Designing a nanobody against a Marinilabiliaceae polyketide cyclase

The target is a Marinilabiliaceae protein annotated as polyketide cyclase / dehydrase and lipid transport, possibly one domain of it.

Target sequence: MTRFESEIKDVNQPASAIYQVLSNFDNFDHLLPEDKISNWQSFGDSCRFEVVGLGQFGLKIVNKDADKMVKYTADGSVPFNFFLWVQLKEIDSSTTKIKVTLDADLNPMLKMVASGPLKKFVGLLAEAIASHTY

Starting nanobody, numbered sequentially like the target: QVQLQESGGGLVQAGGSLRLSCAASGNTIESYAMGWYRQAPGKEREFVAGIWKSYTGYADSVKGRFTISRDNAKNTVYLQMNSLKPEDTAVYYCAAVEYKRDLWYWGQGTQVTVSS

This is the structural model for those sequences.
Amino acid sequence: MTRFESEIKDVNQPASAIYQVLSNFDNFDHLLPEDKISNWQSFGDSCRFEVVGLGQFGLKIVNKDADKMVKYTADGSVPFNFFLWVQLKEIDSSTTKIKVTLDADLNPMLKMVASGPLKKFVGLLAEAIASHTY
Amino acid sequence: QVQLQESGGGLVQAGGSLRLSCAASGNTIESYAMGWYRQAPGKEREFVAGIWKSYTGYADSVKGRFTISRDNAKNTVYLQMNSLKPEDTAVYYCAAVEYKRDLWYWGQGTQVTVSS
């Protein structure tokens, strides 16, 4: 597995507010950049969407640790297998630190071609979580 | 299964250009991540350039000088090599990989020799 991590982001929200958005794809409104993602469909614990230049993707939730972590994996037809998770550490009642991590099953050629875009995606998701209106 | 055949290698002076072609048969190149590797005498085969969907990647030693591209209608991948240096001298191999199954297919290689 090839690992990509975001910077740690401060979010001016309690961990429970962030967790509720991350733990239900029905609440994923506005987290994903509209110029990179199209055809979004949510089924609660799973979703489908198109990634510009890459094709169809799907996620499903595989772990929920209330107010601490949500973990996703590939669902349906995907170019490569992966795990994606968000860790939450509540600092006080109004501030939470978050980090986004992606483990992707990339062959050596895909590692050379896709690592840049995947690292950028991980950073953009962390920024989106930090800037979301809760 | 895909079969790959490289062409376009040869002798060129430093500063010159070459375009390598990799013609594929037996399957469409759209089903693979496609790339170029090279091997100089006494060295390990090394990545040069790759293309997958709309994404491309290059070894640091060739960035800005080499460009990978493809023509899906001709089922062919290209490597445009500009500003060639003697250290670019190697056998260049076309590669295709089924990214989910980690299955690799290789061409026979084409020699590129860059004289100083």

All structures and changes in binding described here are a computer model's predictions, and none has been measured.

What happens when the starting nanobody, the first reference, receives S54H, Y99W and D102L? Tyr99 in CDR3 rests on the target's Pro79 and Leu110, and its backbone hydrogen-bonds to Asn107. Ser54 grazes the target's Gly53, and Asp102 its Asn107 and Pro108. Predicted binding is far weaker, so the reference stays. The model cannot place this design reliably. Each new side chain is larger, so crowding is possible, but no contacts are available to confirm it.

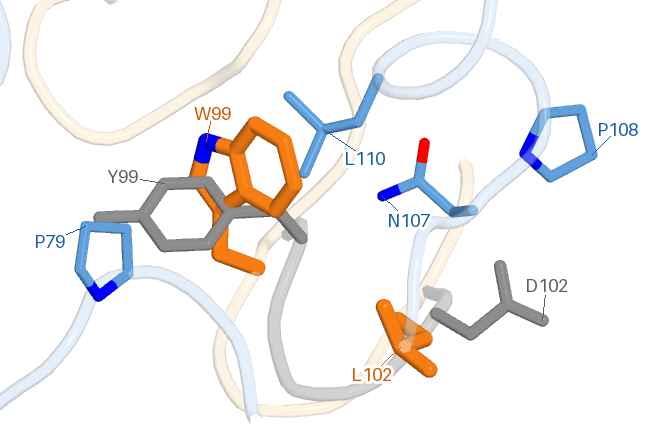
Y99W and D102L near the target's Pro79, Asn107, Pro108 and Leu110, with the designs superimposed, old side chains gray, new ones orange and target residues blue. Only one of the repeated predictions is pictured each time, with dashes for its possible hydrogen bonds; the discussion ignores those that don't recur across predictions.

How does the reference respond to G35A, I51E and Y99K? Gly35 and Ile51 lie just within reach of the target's Met109 and Val113, respectively, and Tyr99 sits on its Pro79 and Leu110. The combination is predicted to be severely damaging and is dropped. No dependable complex emerges, though placing new charges beside nonpolar surface is a plausible cost.

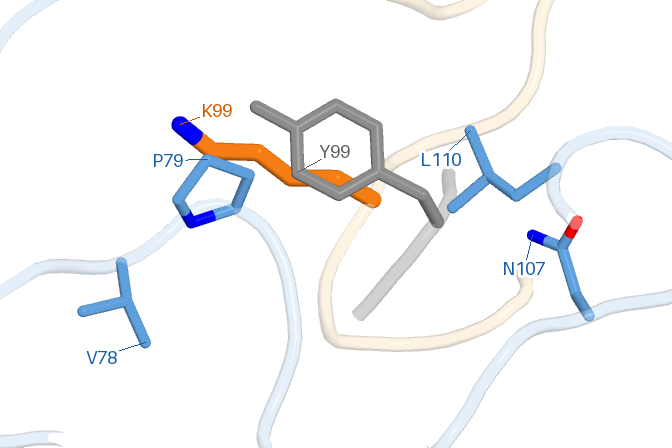
Y99K beside the target's Val78, Pro79, Asn107 and Leu110.

What about Y55F with Y99S? Tyr55 in CDR2 lies against the target's Leu54 and Pro117, while Tyr99 meets its Pro79 and Leu110. This design comes out ahead in the prediction and becomes the reference. Phe55 keeps the same partners without a hydroxyl. Ser99 hydrogen-bonds to the backbone of the target's Pro79, although the binder's Lys100 loses its bond to the Val78 backbone. A small polar group may suit that loop better than a ring, but either replacement could supply the gain.

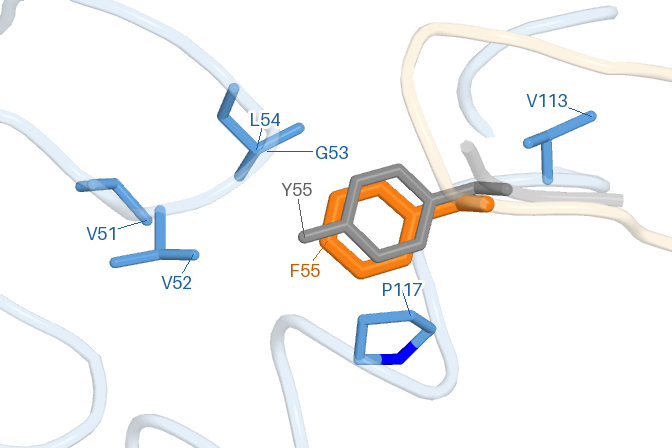
Y55F among the target's Val52, Gly53, Leu54, Val113 and Pro117.

How do K53R, R101S and W104Y compare? Lys53 leans on the target's Leu54, Arg101 has no lasting partner, and Trp104 covers the target's Pro108 and Met109. Predicted binding is stronger, and all three are carried forward. Arg53 still meets Leu54, the Ser101 backbone bonds to the target's Asn107, and Tyr104 both touches Met109 and hydrogen-bonds to its backbone. Elsewhere the binder's Tyr37 reaches Met109, and Lys100 regains its Val78 bond and touches Phe80, while Ala33 loses the target's Leu110. The added hydrogen bonds probably help anchor CDR3.

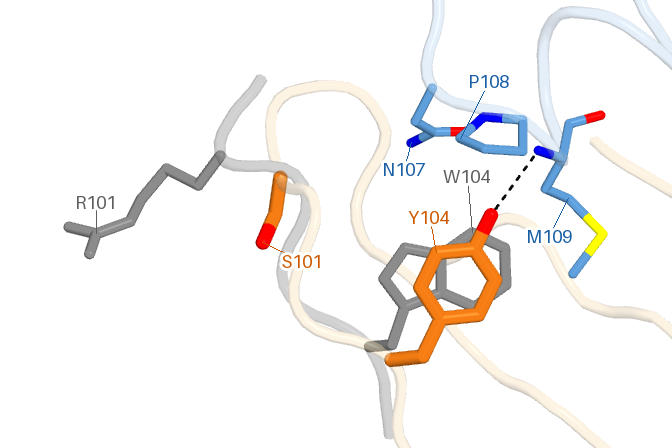
W104Y and R101S beside the target's Asn107, Pro108 and Met109.

Where do M34L and G57P lead? Met34 in CDR1 only brushes the target's Met109, and Gly57 in CDR2 skims its Met112 and Val113. The pair falls far behind in the prediction and is discarded. The nanobody docks differently, with Pro57 against the target's Met109 and Val113, and Leu34 faintly touching Met112. Proline adds bulk and restricts the backbone, either of which might disturb a close approach to this helix.

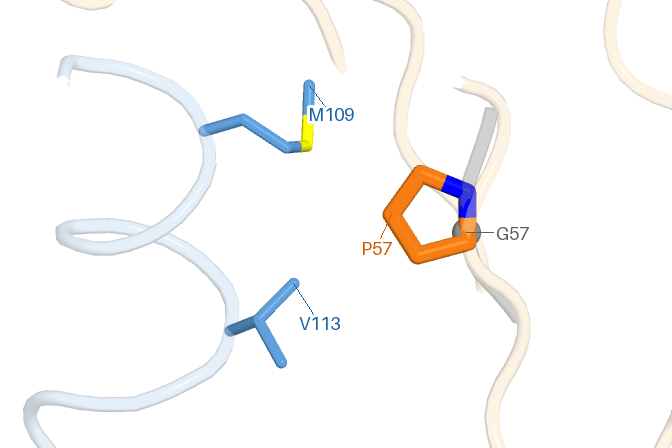
G57P near the target's Met109 and Val113, with the designs superimposed.

What follows from F55Y and V97H? Phe55 now contacts the target's Val113 and Pro117, and Val97 in CDR3 sits against its Asn107 and Met109. Predicted binding is much weaker, leaving the reference in place. The design has no trustworthy docked position. Tyr55 was compatible with the starting complex, so suspicion falls more on the larger, more polar His97, though it is not tested alone.

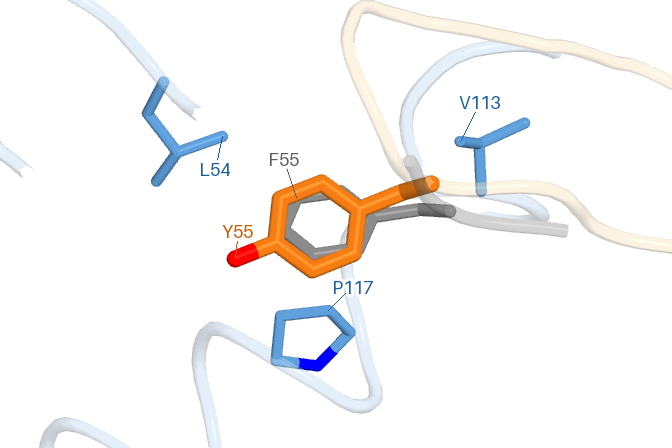
F55Y beside the target's Leu54, Val113 and Pro117.

What is the effect of F55V, S99G and Y104S? Phe55 meets the target's Val113 and Pro117. Ser99 bonds to its Pro79 and Asn107 and touches Leu110, while Tyr104 holds its Met109. These replacements are predicted to be heavily damaging and are not kept. Val55 still reaches Val113 and Pro117, along with Leu54, but Gly99 makes only glancing contacts and Ser104 has no steady partner. The binder's Ser101 also loses its Asn107 bond, so a loosened CDR3 is the likely cause.

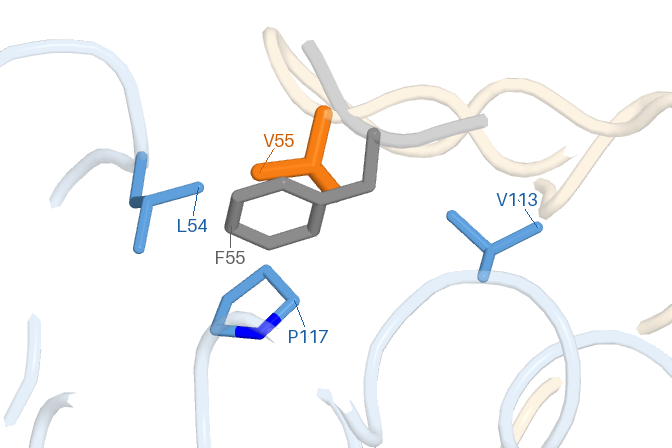
F55V with the target's Leu54, Val113 and Pro117.

How does a design with G50L and E98Q fare? Gly50 in CDR2 grazes the target's Met109 and Val113, and Glu98 bonds to its Asn107 through the binder's backbone. It comes out far behind in the prediction and is set aside, with no reliable complex to inspect. Glutamine could in principle make the same backbone bond, so lack of room for leucine beside the helix is the more natural guess.

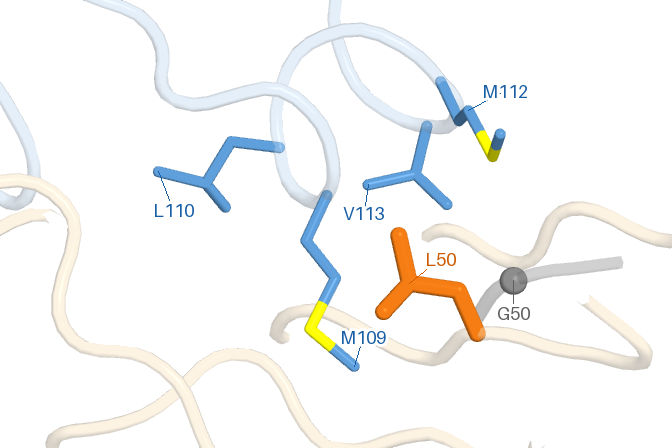
G50L beside the target's Met109, Leu110, Met112 and Val113.

What do G57L, A95Y and Y104M do? Gly57 skims the target's Met112 and Val113, Ala95 lies at the edge of its Met109, and Tyr104 touches and bonds to that methionine. Predicted binding drops sharply, and the reference stands. The nanobody takes up another position, with Leu57 on the target's Met109 and both Tyr95 and Met104 on Met112. Added bulk and the loss of the tyrosine's hydrogen bond may together dislodge the original fit.

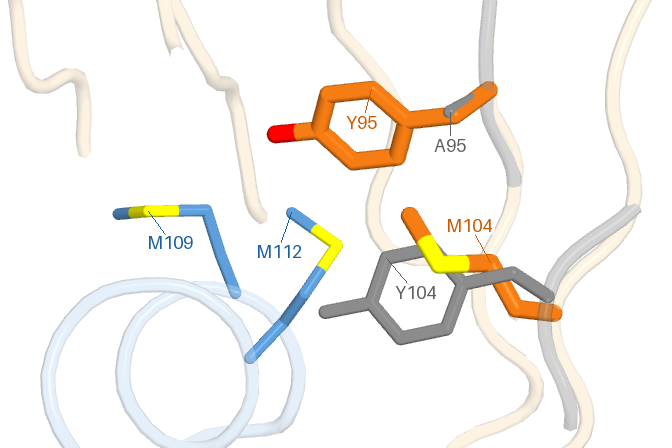
Y104M and A95Y near the target's Met109 and Met112, with the designs superimposed.

What happens with S31N, A33V and F55L? Ser31 has no steady partner, Ala33 in CDR1 touches the target's Met109, and Phe55 lies on its Val113 and Pro117. The set is predicted to be advantageous and forms the new reference. Asn31 remains free, Val33 reaches both Met109 and Leu110, and Leu55 fits against the target's Leu54, Ala114 and Pro117. The binder's Ser54 gains contact with Gly53 and its Ala95 with Met109, while Trp52 loses Ala114 and Ser99 loses Leu110. The branched side chains plausibly fill this nonpolar surface more snugly, though their contributions cannot be separated.

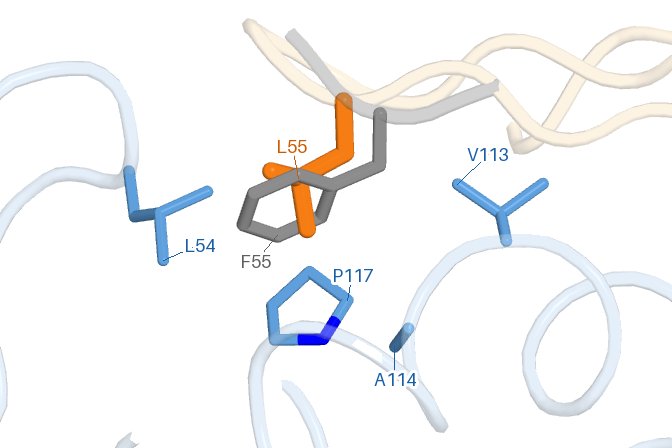
F55L among the target's Leu54, Val113, Ala114 and Pro117.

How do W52L, K100M and Y104L affect the interface? Trp52 in CDR2 spans the target's Leu54, Pro79, Phe80 and Leu110. Lys100 lies along its Val78, Pro79 and Phe80 and bonds to the Val78 backbone, while Tyr104 covers Pro108 and bonds to Met109. Predicted binding is far weaker, so none is adopted. Leu52 retains only Leu110, Met100 only Phe80, and Leu104 no lasting contact, although the binder's Leu55 picks up Val113. Nonpolar character alone apparently cannot substitute for broad rings and hydrogen bond donors.

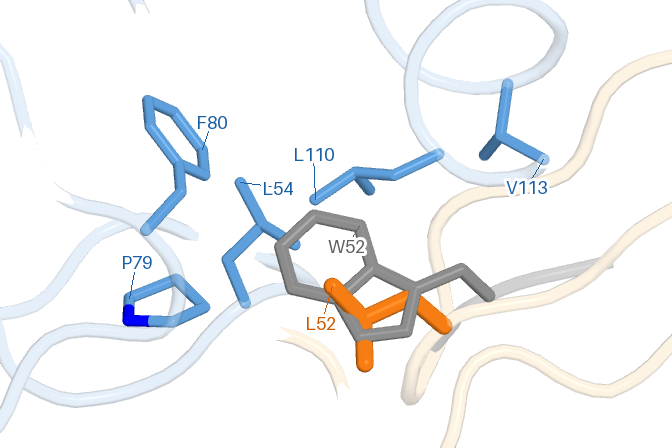
W52L with the target's Leu54, Pro79, Phe80, Leu110 and Val113.

What about K100M alongside I51M and A96I? Ile51 and Ala96 have marginal contact with the target's Val113 and Met109, respectively, and Lys100 holds its Val78 to Phe80 loop. This design comes out behind in the prediction and is not retained. Met51 and Ile96 stay marginal, while Met100 touches only the target's Pro79. Methionine has no amino group to bond with the Val78 backbone, which probably explains the loss, although effects within the nanobody's fold remain possible.

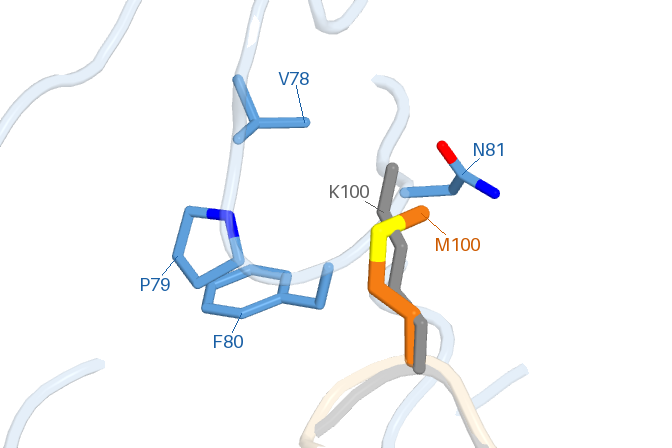
K100M beside the target's Val78, Pro79, Phe80 and Asn81.

Where do G35W, L55K and K100A leave the design? Gly35 brushes the target's Met109, Leu55 sits among its Leu54, Ala114 and Pro117, and Lys100 bonds to its Val78. The changes are predicted to be very damaging, and the reference is unchanged. The model settles on no convincing complex. A bulky ring in place of glycine, a charge in a nonpolar patch and a missing hydrogen bond donor could each be responsible.

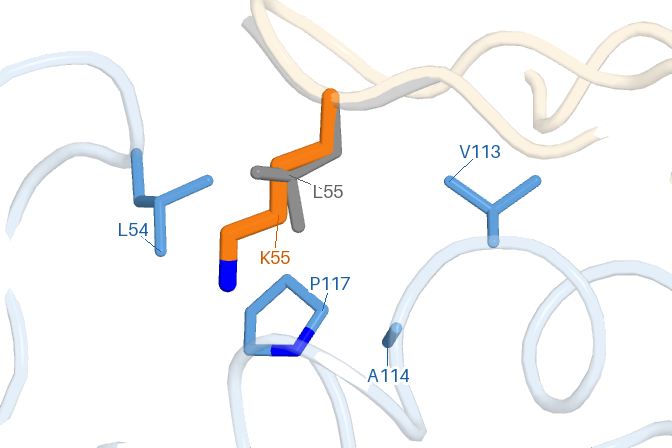
L55K near the target's Leu54, Val113, Ala114 and Pro117, with the designs superimposed.

What comes of G50S, S99Y and K100I? Gly50 grazes the target's Val113, Ser99 bonds to its Pro79 and Asn107, and Lys100 runs along its Val78 to Phe80 loop. Predicted binding weakens greatly, and the design is dropped. Ser50 gains a hydrogen bond to the target's Met109 backbone, but Tyr99 merely touches Pro79 and Ile100 only Phe80. The binder's Ser101 loses its Asn107 bond, while Trp52 and Leu55 shift toward Val113, giving up Phe80 and Ala114, respectively. The new bond seems unable to offset those lost from CDR3.

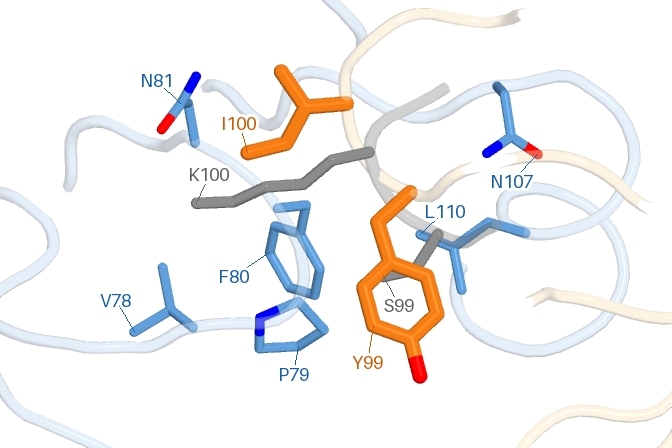
K100I and S99Y with the target's Val78, Pro79, Phe80, Asn81, Asn107 and Leu110.

How do V33S, G57L and S99D compare with the reference? Val33 contacts the target's Met109 and Leu110, Gly57 skims its Met112 and Val113, and Ser99 bonds to its Pro79 and Asn107. They trail far behind in the prediction and are left out. With no credible docking, the reasons are uncertain. Charged aspartate cannot donate a hydrogen bond to a backbone carbonyl as serine can, Ser33 offers less nonpolar surface, and Leu57 may lack room.

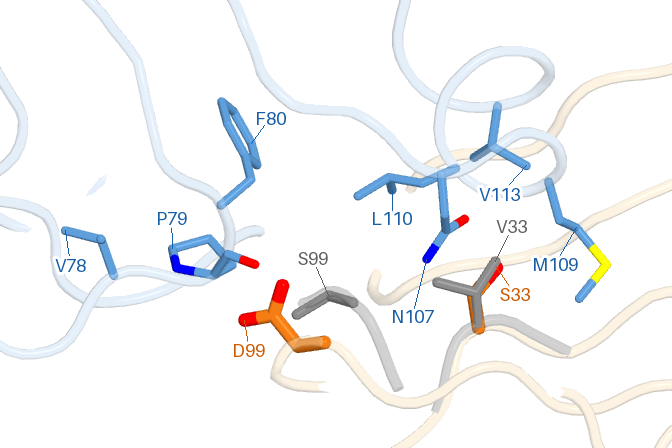
S99D and V33S near the target's Pro79, Asn107, Met109 and Leu110, with the designs superimposed.

What happens when V33A, S99Y and Y104W restore starting residues? Val33 touches the target's Met109 and Leu110, Ser99 bonds to its Pro79 and Asn107, and Tyr104 covers Pro108 and bonds to Met109. Predicted binding is weaker, so the reference holds. Ala33 keeps the same partners, but Tyr99 and Trp104 make their contacts without those hydrogen bonds. The binder's Tyr37 and Ala95 also lose Met109, and Glu98 loses its Asn107 bond. The pattern suggests that well-placed hydroxyls matter more here than larger rings.

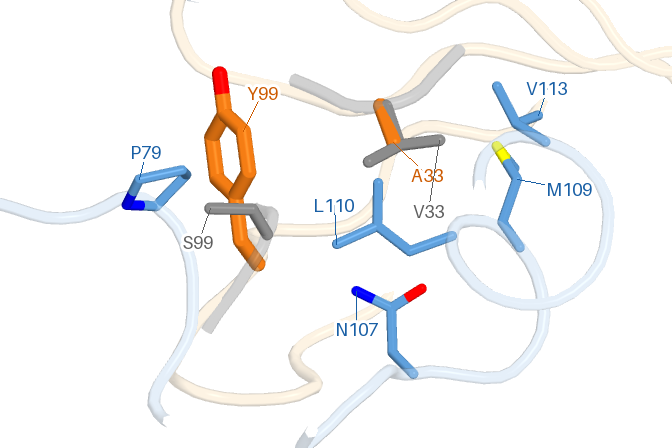
S99Y and V33A beside the target's Pro79, Asn107, Met109, Leu110 and Val113.

The best design overall carries S31N, A33V, K53R, Y55L, Y99S, R101S and W104Y. Its interface is confidently modelled, and its predicted binding is far stronger than that of the starting nanobody.

Its sequence: QVQLQESGGGLVQAGGSLRLSCAASGNTIENYVMGWYRQAPGKEREFVAGIWRSLTGYADSVKGRFTISRDNAKNTVYLQMNSLKPEDTAVYYCAAVESKSDLYYWGQGTQVTVSS

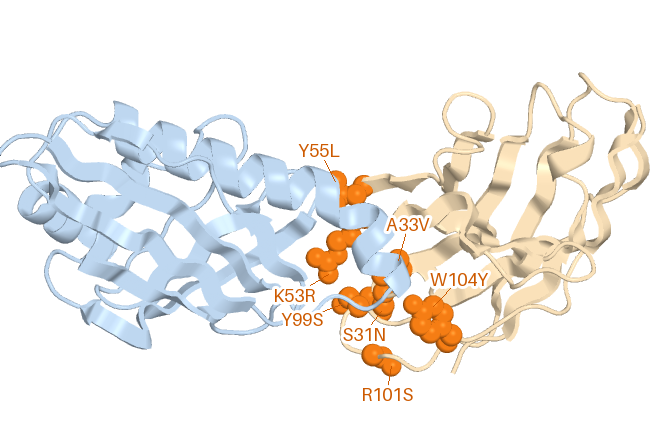
The whole final complex, with the target pale blue, the binder pale orange and side chains that differ from the start as orange spheres.

The predictions favor a binder that covers the target's helix from Pro108 to Pro117 with nonpolar groups and hydrogen-bonds to the neighboring loops. The target's Met109 is central, surrounded by the binder's Val33, Tyr37, Ala95, Val97 and Tyr104, whose hydroxyl can also reach its backbone. Phe47 covers the target's Met112. Position 52 appears to need a broad ring such as tryptophan to bridge the target's Leu54, Pro79, Phe80 and Leu110, and leucine suits position 55 against Leu54, Ala114 and Pro117.

For polar contacts, the predictions favor a small donor such as Ser99 at the target's Pro79 backbone and a long one such as Lys100 at its Val78. The backbones of binder residues 98, 99 and 101 engage the target's Asn107, while Arg53 and Ser54 bond to the backbones of its Leu54 and Gly53.

The predictions disfavor enlarging the binder's glycines at 35, 50 and 57, putting charge at 55 or 99, shrinking Trp52, and replacing Ser99, Lys100 or Tyr104 with residues that lose their hydrogen bonds. Because every replacement is tested in combination, these preferences for single positions remain inferences.